The starting design was a 63-residue minibinder that lay with its three helices against a largely helical surface of RNA polymerase subunit sigma-70 from a Poribacteria bacterium. All structures and binding effects described here were computed, and however plausible, none was measured.

Target sequence: MTHDLTEHRDFVDEAVGRLCRVYYRHSQREDRMDIASEVLLAAHRRAEVAPAGDAQAFRGWLHQIARNIVRNWSRRAGVAARVVVGDMGADEGSGADAPAYAVEADEAIMRHESANAVWDAVSDLSEMHRQVVWLFYVDDTPVDDIAKRLGIRPGTVKSRLHHARSRLAAKLGHDFRH

Starting design: MSAREEIEELKEELREIAEYAKQNPDVPLDPDTEEYVDELFSLLLYLMFTNGEDDEWWRRISR

Structure prediction before any mutation:
């Protein structure tokens, strides 16, 4: 099956919008348009490795390209914002809502760095711990149902959740004290 | 968008990826998709912990 990229333009626009809400919240509409164009260009250049399956597989591939590009844009913007804030210093007396763009950039930078610390903590967990954390936080599954599904005691579920929560709290507290 | 809305959007996206994997059990997720899932999952947990949503959720389930 041959995929026409023009058929997927609306999907790419929507995917970029969602990804920017996660990774690049201070993006402007012009940025999101440029990102979408970059996604389509990258997909065109990589067409020979695109999945030949159904539209769902192809759109999953496009989503991965979009995610990588959005994250790269966010990372570059975060670095640029850091340089600007450091060079200019604090600006007192501007207005009640100054420096909104600087606050958003600082928050995005801290979010990425703190999420990386959380990622390290989650990556150090065994598959069984990670599975419990997923069911509890992503799937909103009650402890007793997790226990039944995994064939373990509810106390074990609670212990694994407590361990994960403690590691995350330690990582986040350390990141915020700098 | 509020942090609560962002949390729900992250959950929805993670659930969609998980549903795709369930529907395609013979097709392993590629490493880039696995990394993306880990990143979304980590961001979700970060937002829940920093916005007090973890404490509220834990109390509700522990009742």
């Amino acid at each position: 099956m041959t995929h026409d990229l023009t058929e997927h333009r609306d999907f790419v626009d929507e995917a970029v919008g969602r990804l920017c809400r996660v990774y690049y919240r201070h993006s402007q509409r012009e940025d999101r348009m440029d990102i979408a164009s970059e996604v389509l260009l990258a997909a065109h250049r990589r067409a020979e490795v695109a999945p030949a399956g159904d539209a769902q597989a192809f759109r999953g591939w496009l989503h991965q390209i979009a995610r990588n590009i959005v994250r790269n844009w966010s990372r570059r913007a975060g670095v640029a914002a850091r340089v600007v804030v450091g060079d200019m210093g604090a600006d007192e007396g501007s207005g009640a809502d100054a420096p909104a763009y600087a606050v958003e950039a600082d928050e995005a930078i801290m979010r990425h760095e703190s999420a990386n610390a959380v990622w390290d903590a989650v990556s150090d967990l065994s598959e069984m711990h990670r599975q419990v954390v997923w069911l509890f936080y992503v799937d909103d599954t009650p402890v007793d149902d997790i226990a039944k599904r995994l064939g373990i005691r509810p106390g074990t579920v609670k212990s694994r959740l407590h361990h994960a929560r403690s590691r995350l709290a330690a990582k986040l507290g350390h990141d915020f004290r700098h | 968008m509020s942090a609560r809305e962002e949390i729900e959007e992250l959950k929805e996206e993670l659930r969609e990826i998980a549903e795709y994997a369930k529907q395609n059990p013979d097709v392993p997720l590629d490493p880039d998709t696995e990394e993306y899932v880990d990143e979304l999952f980590s961001l979700l947990l970060y937002l829940m912990f920093t916005n007090g949503e973890d404490d509220e959720w834990w109390r509700r389930i522990s009742r």

Helix 2 was central to the interface. Its Phe41, Leu45, Tyr46 and Phe49 covered a mostly hydrophobic stretch that included target Val122, Trp134, Tyr137 and Leu172. Helix 1 formed salt bridges with target Arg21, Arg25, Arg111 and Asp140, while helix 3 rested against target Phe136, Tyr137 and Arg165.

Trial 1, p.Lys11Gln + p.Tyr46Asn + p.Phe49Met, ranked far lower than the starting design. Binder Lys11 had paired with target Asp140, and the rings of binder Tyr46 and Phe49 had both met target Leu172. The variant could not be placed reliably, so its contacts were unknown. Losing a charge along with aromatic surface was a plausible cause.

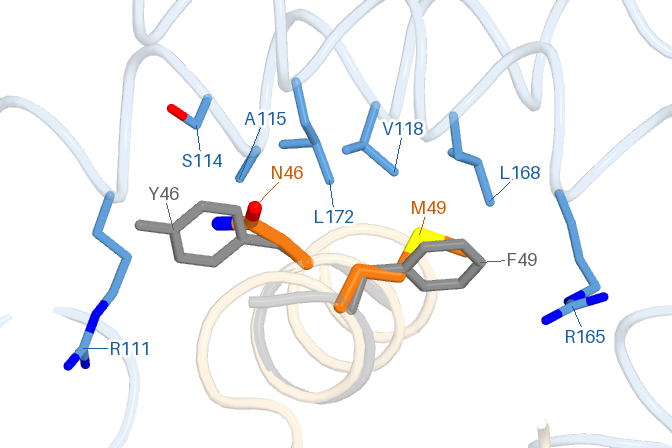
Mutations p.Phe49Met and p.Tyr46Asn, overlaid on the earlier pose near target Arg111, Arg165 and Leu172, with old side chains gray, new ones orange and target residues blue. The close-ups each come from a single predicted structure, whose polar contacts are dashed; the text goes by what most predictions agree on, which may be fewer bonds.

In trial 2, p.Leu43Glu + p.Tyr46Asp + p.Trp57Thr was predicted to destabilize the complex. Binder Leu43 had touched target Val22, whereas Glu43 found no lasting partner. Binder Asp46 only grazed target Leu172, and Thr57 kept target Phe136 but lost Tyr137 and Asp140. The binder also shifted. Carboxylates probably suited these hydrophobic contacts poorly, although no mutation was tested separately.

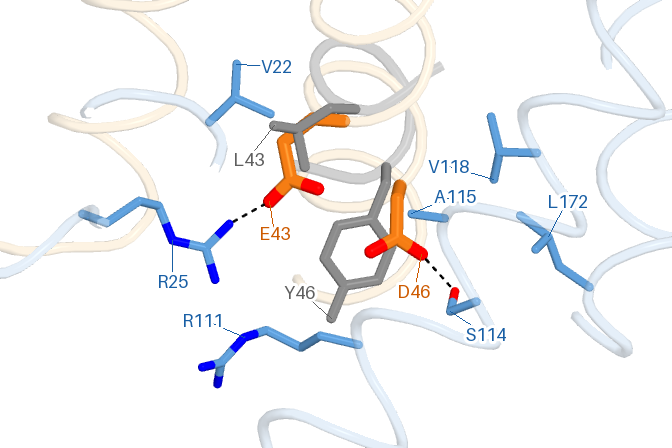
Mutations p.Tyr46Asp and p.Leu43Glu near target Val22, Arg111 and Leu172.

Trial 3 introduced p.Glu13Leu + p.Asp38Val + p.Asp54Trp and ranked much lower. Binder Glu13 had hydrogen-bonded to target His63, Asp38 had rested on target Trp119, and Asp54 had engaged target Tyr137 and Arg165. No dependable pose emerged. The hydrophobic replacements could not reproduce the acids' polar interactions, which may have contributed.

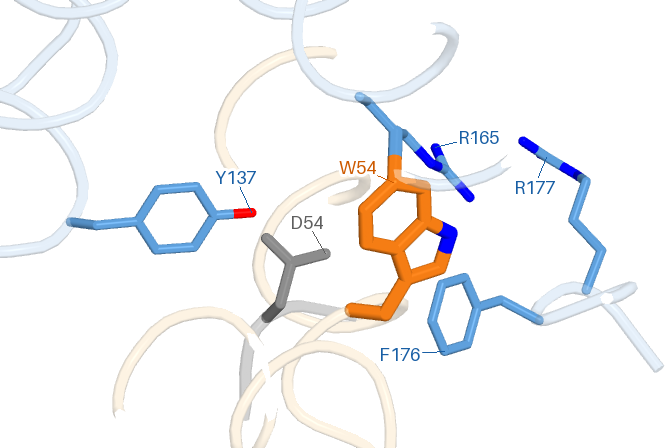
Mutation p.Asp54Trp near target Tyr137, Arg165 and Phe176.

The mutation in trial 4, p.Glu6Asp, was predicted to stabilize the complex and was carried forward. Binder Glu6 had formed salt bridges with target Arg25 and Arg111. Aspartate, one methylene shorter, instead lay against target Arg21 and paired with its charge, while binder Glu9 lost its bridge to that arginine. Binder Glu13 also exchanged its hydrogen bond to target His63 for a salt bridge with target Arg59. The benefit may therefore have come from a wider rearrangement of charge pairs along helix 1.

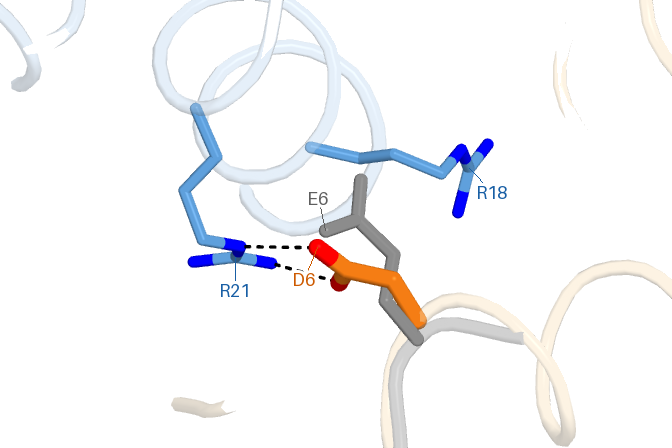
Mutation p.Glu6Asp beside target Arg18 and Arg21, with the old binder overlaid on the new pose.

Trial 5, p.Leu10Asp + p.Ser42Arg + p.Thr50Ile, ranked far below the best design so far. Binder Leu10 had leaned on target Arg18 and Ser42 on target Val118 and Trp119, while binder Thr50 had no persistent contact. The variant's position was uncertain. New charges at closely packed sites might have been costly, but no modelled contacts were available to confirm this.

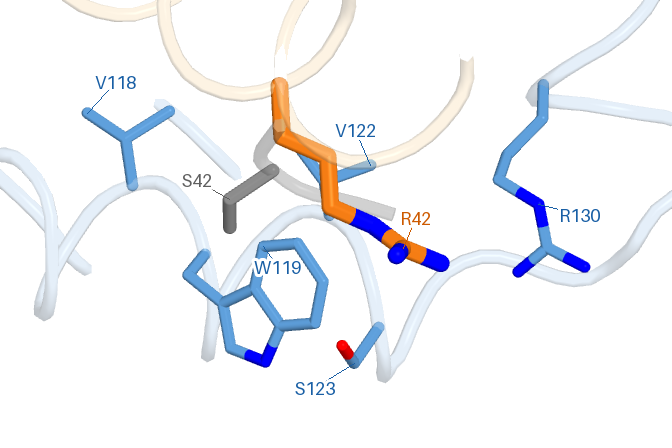
Mutation p.Ser42Arg near target Val118, Trp119 and Arg130.

In trial 6, p.Lys11Tyr + p.Ala18Phe + p.Phe41Ile was predicted to destabilize the complex severely. Binder Lys11 had paired with target Asp140, and Ala18 had just reached target Trp134. Binder Phe41 had spanned target Val122, Arg130, Val133, Trp134 and Val138, a patch that the smaller, branched isoleucine would probably cover less well. Without a reliable pose, this could not be separated from the lost charge or the bulk added at position 18.

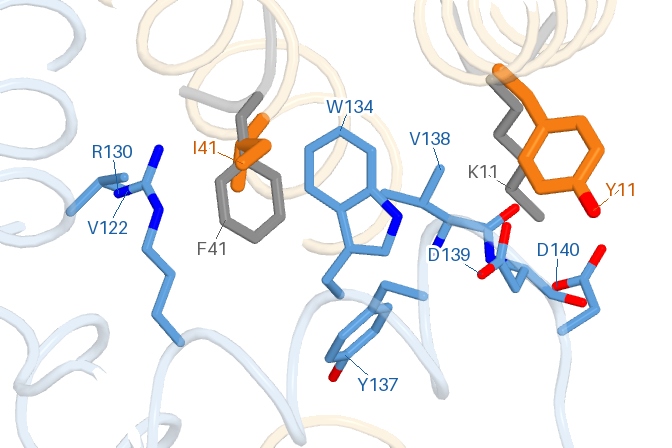
Mutations p.Phe41Ile and p.Lys11Tyr, overlaid on the earlier pose near target Val122, Trp134 and Asp140.

Trial 7 combined p.Asp6Val + p.Val37Trp + p.Phe49Tyr and ranked far lower. It removed the acid that paired with target Arg21, enlarged the side chain against target Trp134, and added a hydroxyl to the ring beside target Leu168, Leu172 and Phe176. No trustworthy arrangement was obtained, leaving charge loss, crowding and burial of a polar group all possible explanations.

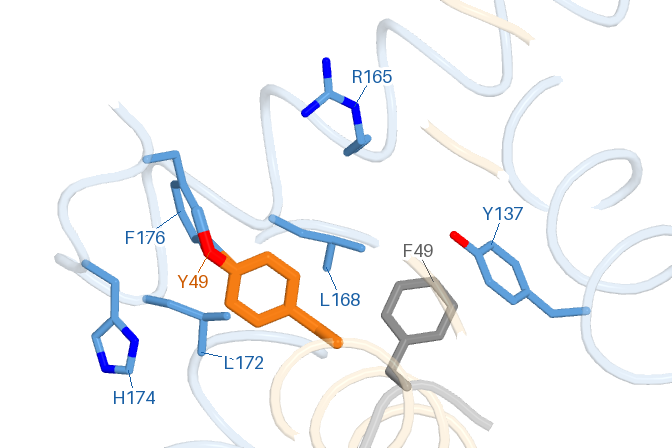
Mutation p.Phe49Tyr among target Tyr137, Leu168, Leu172 and Phe176.

With p.Asp6Glu + p.Phe41Leu + p.Leu43His, trial 8 also ranked much lower. It restored the glutamate that had fared less well than aspartate, removed the ring against target Trp134, and put a more polar residue where leucine had met target Val22. The binder could not be positioned with confidence. As in trial 6, the result was consistent with a preference for phenylalanine at binder position 41 but did not isolate it.

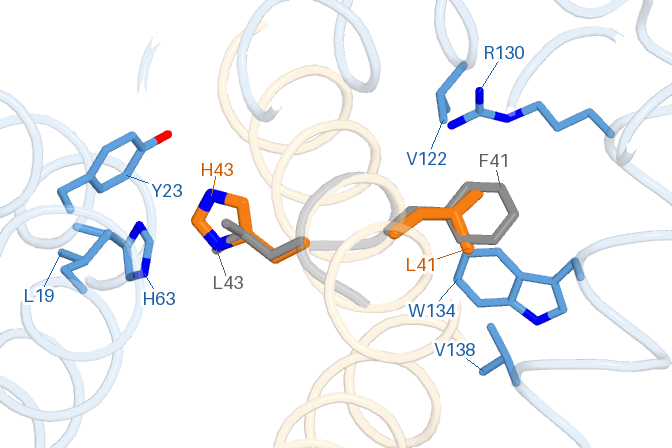
Mutations p.Phe41Leu and p.Leu43His, overlaid on the earlier pose near target Leu19, Tyr23, Val122 and Trp134.

Trial 9, p.Asp32Tyr + p.Asn51Ser + p.Ile61Asn, ranked higher and became the best design so far. Binder Asp32 had only brushed target Pro51 and Ala57, whereas tyrosine packed against both and reached target Trp61. Binder Asn61 kept the contact with target Phe136, lost Leu161 and gained a backbone-to-backbone hydrogen bond with target Val143. Binder position 51 had no regular partner before or after. The new aromatic packing and the backbone bond were both plausible contributors.

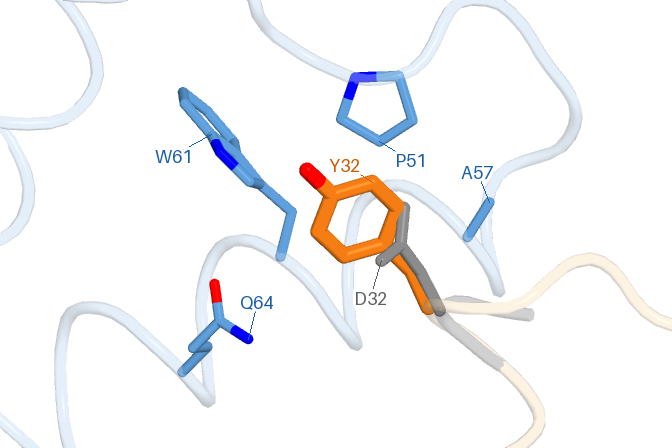
Mutation p.Asp32Tyr beside target Pro51, Ala57 and Trp61.

In trial 10, p.Ser42Pro was predicted to destabilize the complex greatly. Serine had touched target Trp119, and proline additionally reached target Val118 and Val122. However, the binder shifted, and its Met1 and Asp6 lost their hold on target Arg21. Proline lacks the amide hydrogen used in helical bonding and may, in this sequence, have altered helix 2 enough to disturb distant contacts.

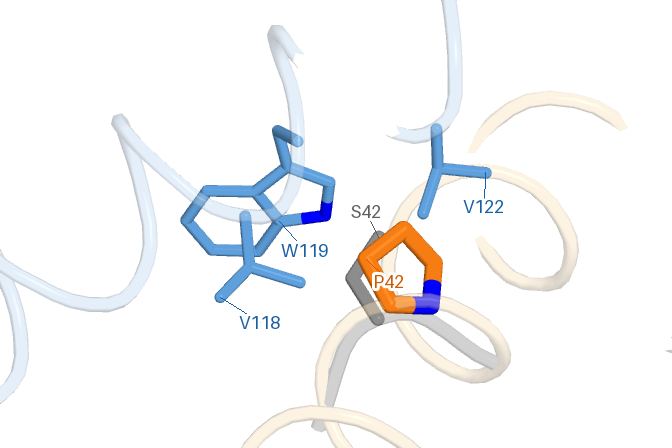
Mutation p.Ser42Pro near target Val118, Trp119 and Val122, with the old binder overlaid on the new pose.

Trial 11 made the mutation p.Leu10Ile and ranked lower. Leucine had packed against target Arg18, which isoleucine scarcely reached. Binder Glu9 regained a salt bridge with target Arg21, but binder Tyr32 lost target Ala57. Because the two side chains are isomers, the result suggested that shape mattered here, with branching near the backbone fitting less well.

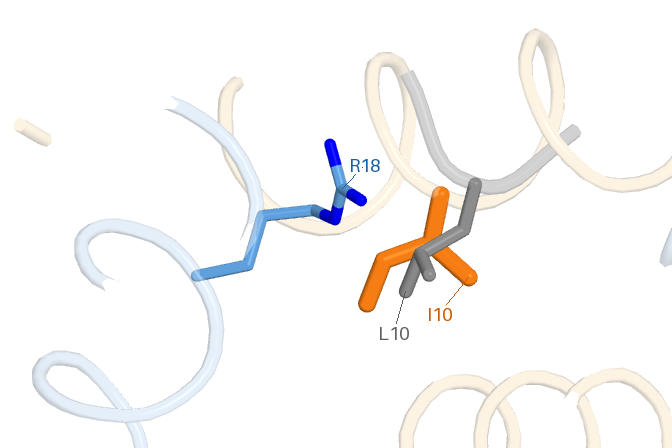
Mutation p.Leu10Ile beside target Arg18.

The mutations of trial 12, p.Glu8Arg + p.Val27Lys + p.Trp57Thr, were predicted to stabilize the complex and were all kept. Binder positions 8 and 27 made no sustained target contact in either form. Binder Thr57 still touched target Phe136 and Tyr137, but lacked tryptophan's hydrogen bond to the Phe136 backbone and its contact with target Asp140. Nearby, binder Trp58 gained a hydrogen bond to target Tyr137, and binder Arg63 a backbone bond to target Asp144. The smaller residue may have let helix 3 settle differently, though the added positive charge could also have mattered. The same threonine had appeared in trial 2, showing how little a combined result can say about one mutation.

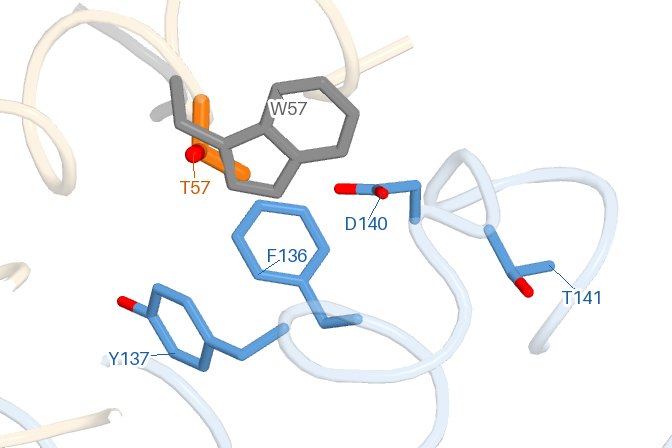
Mutation p.Trp57Thr near target Phe136, Tyr137 and Asp140.

Trial 13, p.Ser42Phe + p.Leu45Ile + p.Trp58Glu, ranked below the best design so far. Binder Phe42 extended beyond target Trp119 to Val22, Ala115 and Val118, and binder Ile45 traded target Val133 for Val122. Binder Glu58 formed a salt bridge with target Arg165 but gave up tryptophan's packing on target Leu161 and its hydrogen bond to Tyr137. The new contacts may not have made up for the lost indole, although any of the mutations could have been responsible.

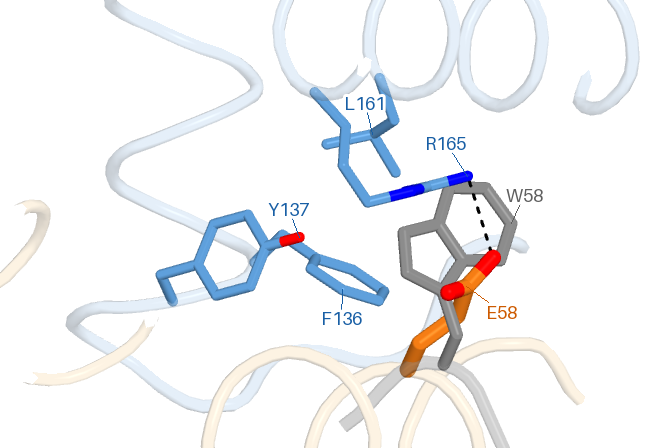
Mutation p.Trp58Glu among target Phe136, Tyr137, Leu161 and Arg165.

Trial 14 applied p.Ser42Pro to the best design so far and left the ranking essentially unchanged. Proline kept serine's contact with target Trp119 and added Val122. Binder Leu43 gained packing on target Trp119 while binder Glu39 lost it, among other exchanges. The contrast with trial 10 indicated that proline's cost depended on the surrounding sequence, though the contacts did not reveal why.

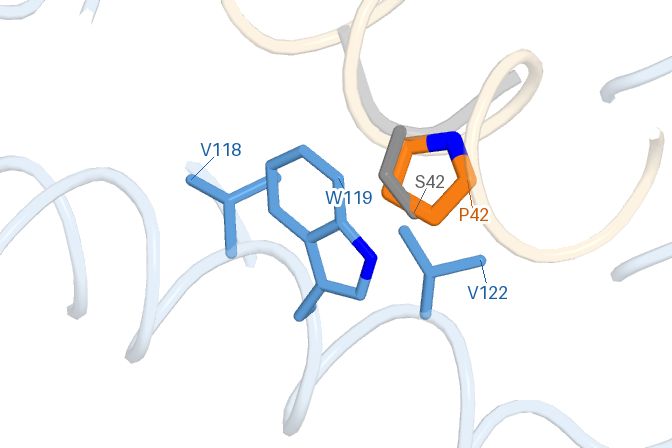
Mutation p.Ser42Pro beside target Val118, Trp119 and Val122.

In trial 15, p.Arg15Ile + p.Glu35Leu + p.Met48Phe was predicted to destabilize the complex strongly. Binder Arg15 had hydrogen-bonded to the backbone of target Val138 and paired with target Asp139 and Asp140, whereas isoleucine made only glancing contact there. Binder Leu35 lost glutamate's hydrogen bond to target Gln64, while Phe48, like methionine, lay on target Tyr137. Loss of the polar interactions was the likeliest explanation.

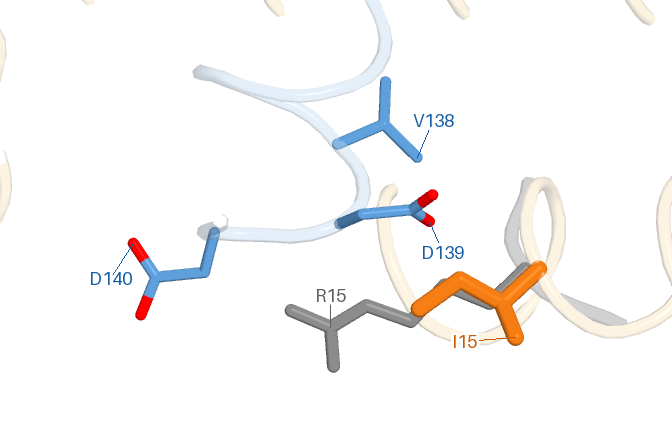
Mutation p.Arg15Ile near target Val138, Asp139 and Asp140.

The best design overall came from trial 12. It carried p.Glu6Asp + p.Glu8Arg + p.Val27Lys + p.Asp32Tyr + p.Asn51Ser + p.Trp57Thr + p.Ile61Asn, ranked far higher than the start and had a confidently predicted interface.

Final design: MSAREDIRELKEELREIAEYAKQNPDKPLDPYTEEYVDELFSLLLYLMFTSGEDDETWRRNSR

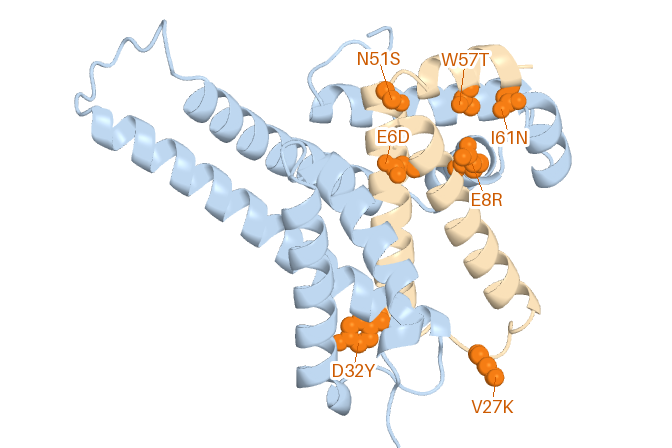
The whole final complex, with the target pale blue, the binder pale orange and side chains that differ from the start shown as orange spheres.

Against this target, the predictions favored a hydrophobic center bordered by matched charges. Binder Phe41, Leu45, Tyr46 and Phe49 carried the center, covering the surface around target Val122, Trp134, Tyr137 and Leu172, with binder Leu43 on target Val22 and binder Trp58 on target Phe136 and Leu161. Around it, the favored design placed basic residues at binder positions 11 and 15 opposite target Asp140, and acids at binder positions 54 and 55 opposite target Arg165. It also had an aromatic ring at position 32 against target Pro51 and Trp61, and accommodated small polar residues at 57 and 61.

Most of these preferences rested on modelled contacts and combined mutations. The clearest, from single mutations, were aspartate over glutamate at binder position 6, facing target Arg21, and leucine over isoleucine at position 10, facing target Arg18. The predictions argued against shrinking the central aromatics, putting charges into hydrophobic contacts or replacing salt-bridging residues with nonpolar ones. At binder position 42 they supported keeping serine, since proline was neutral at best despite touching more of the target.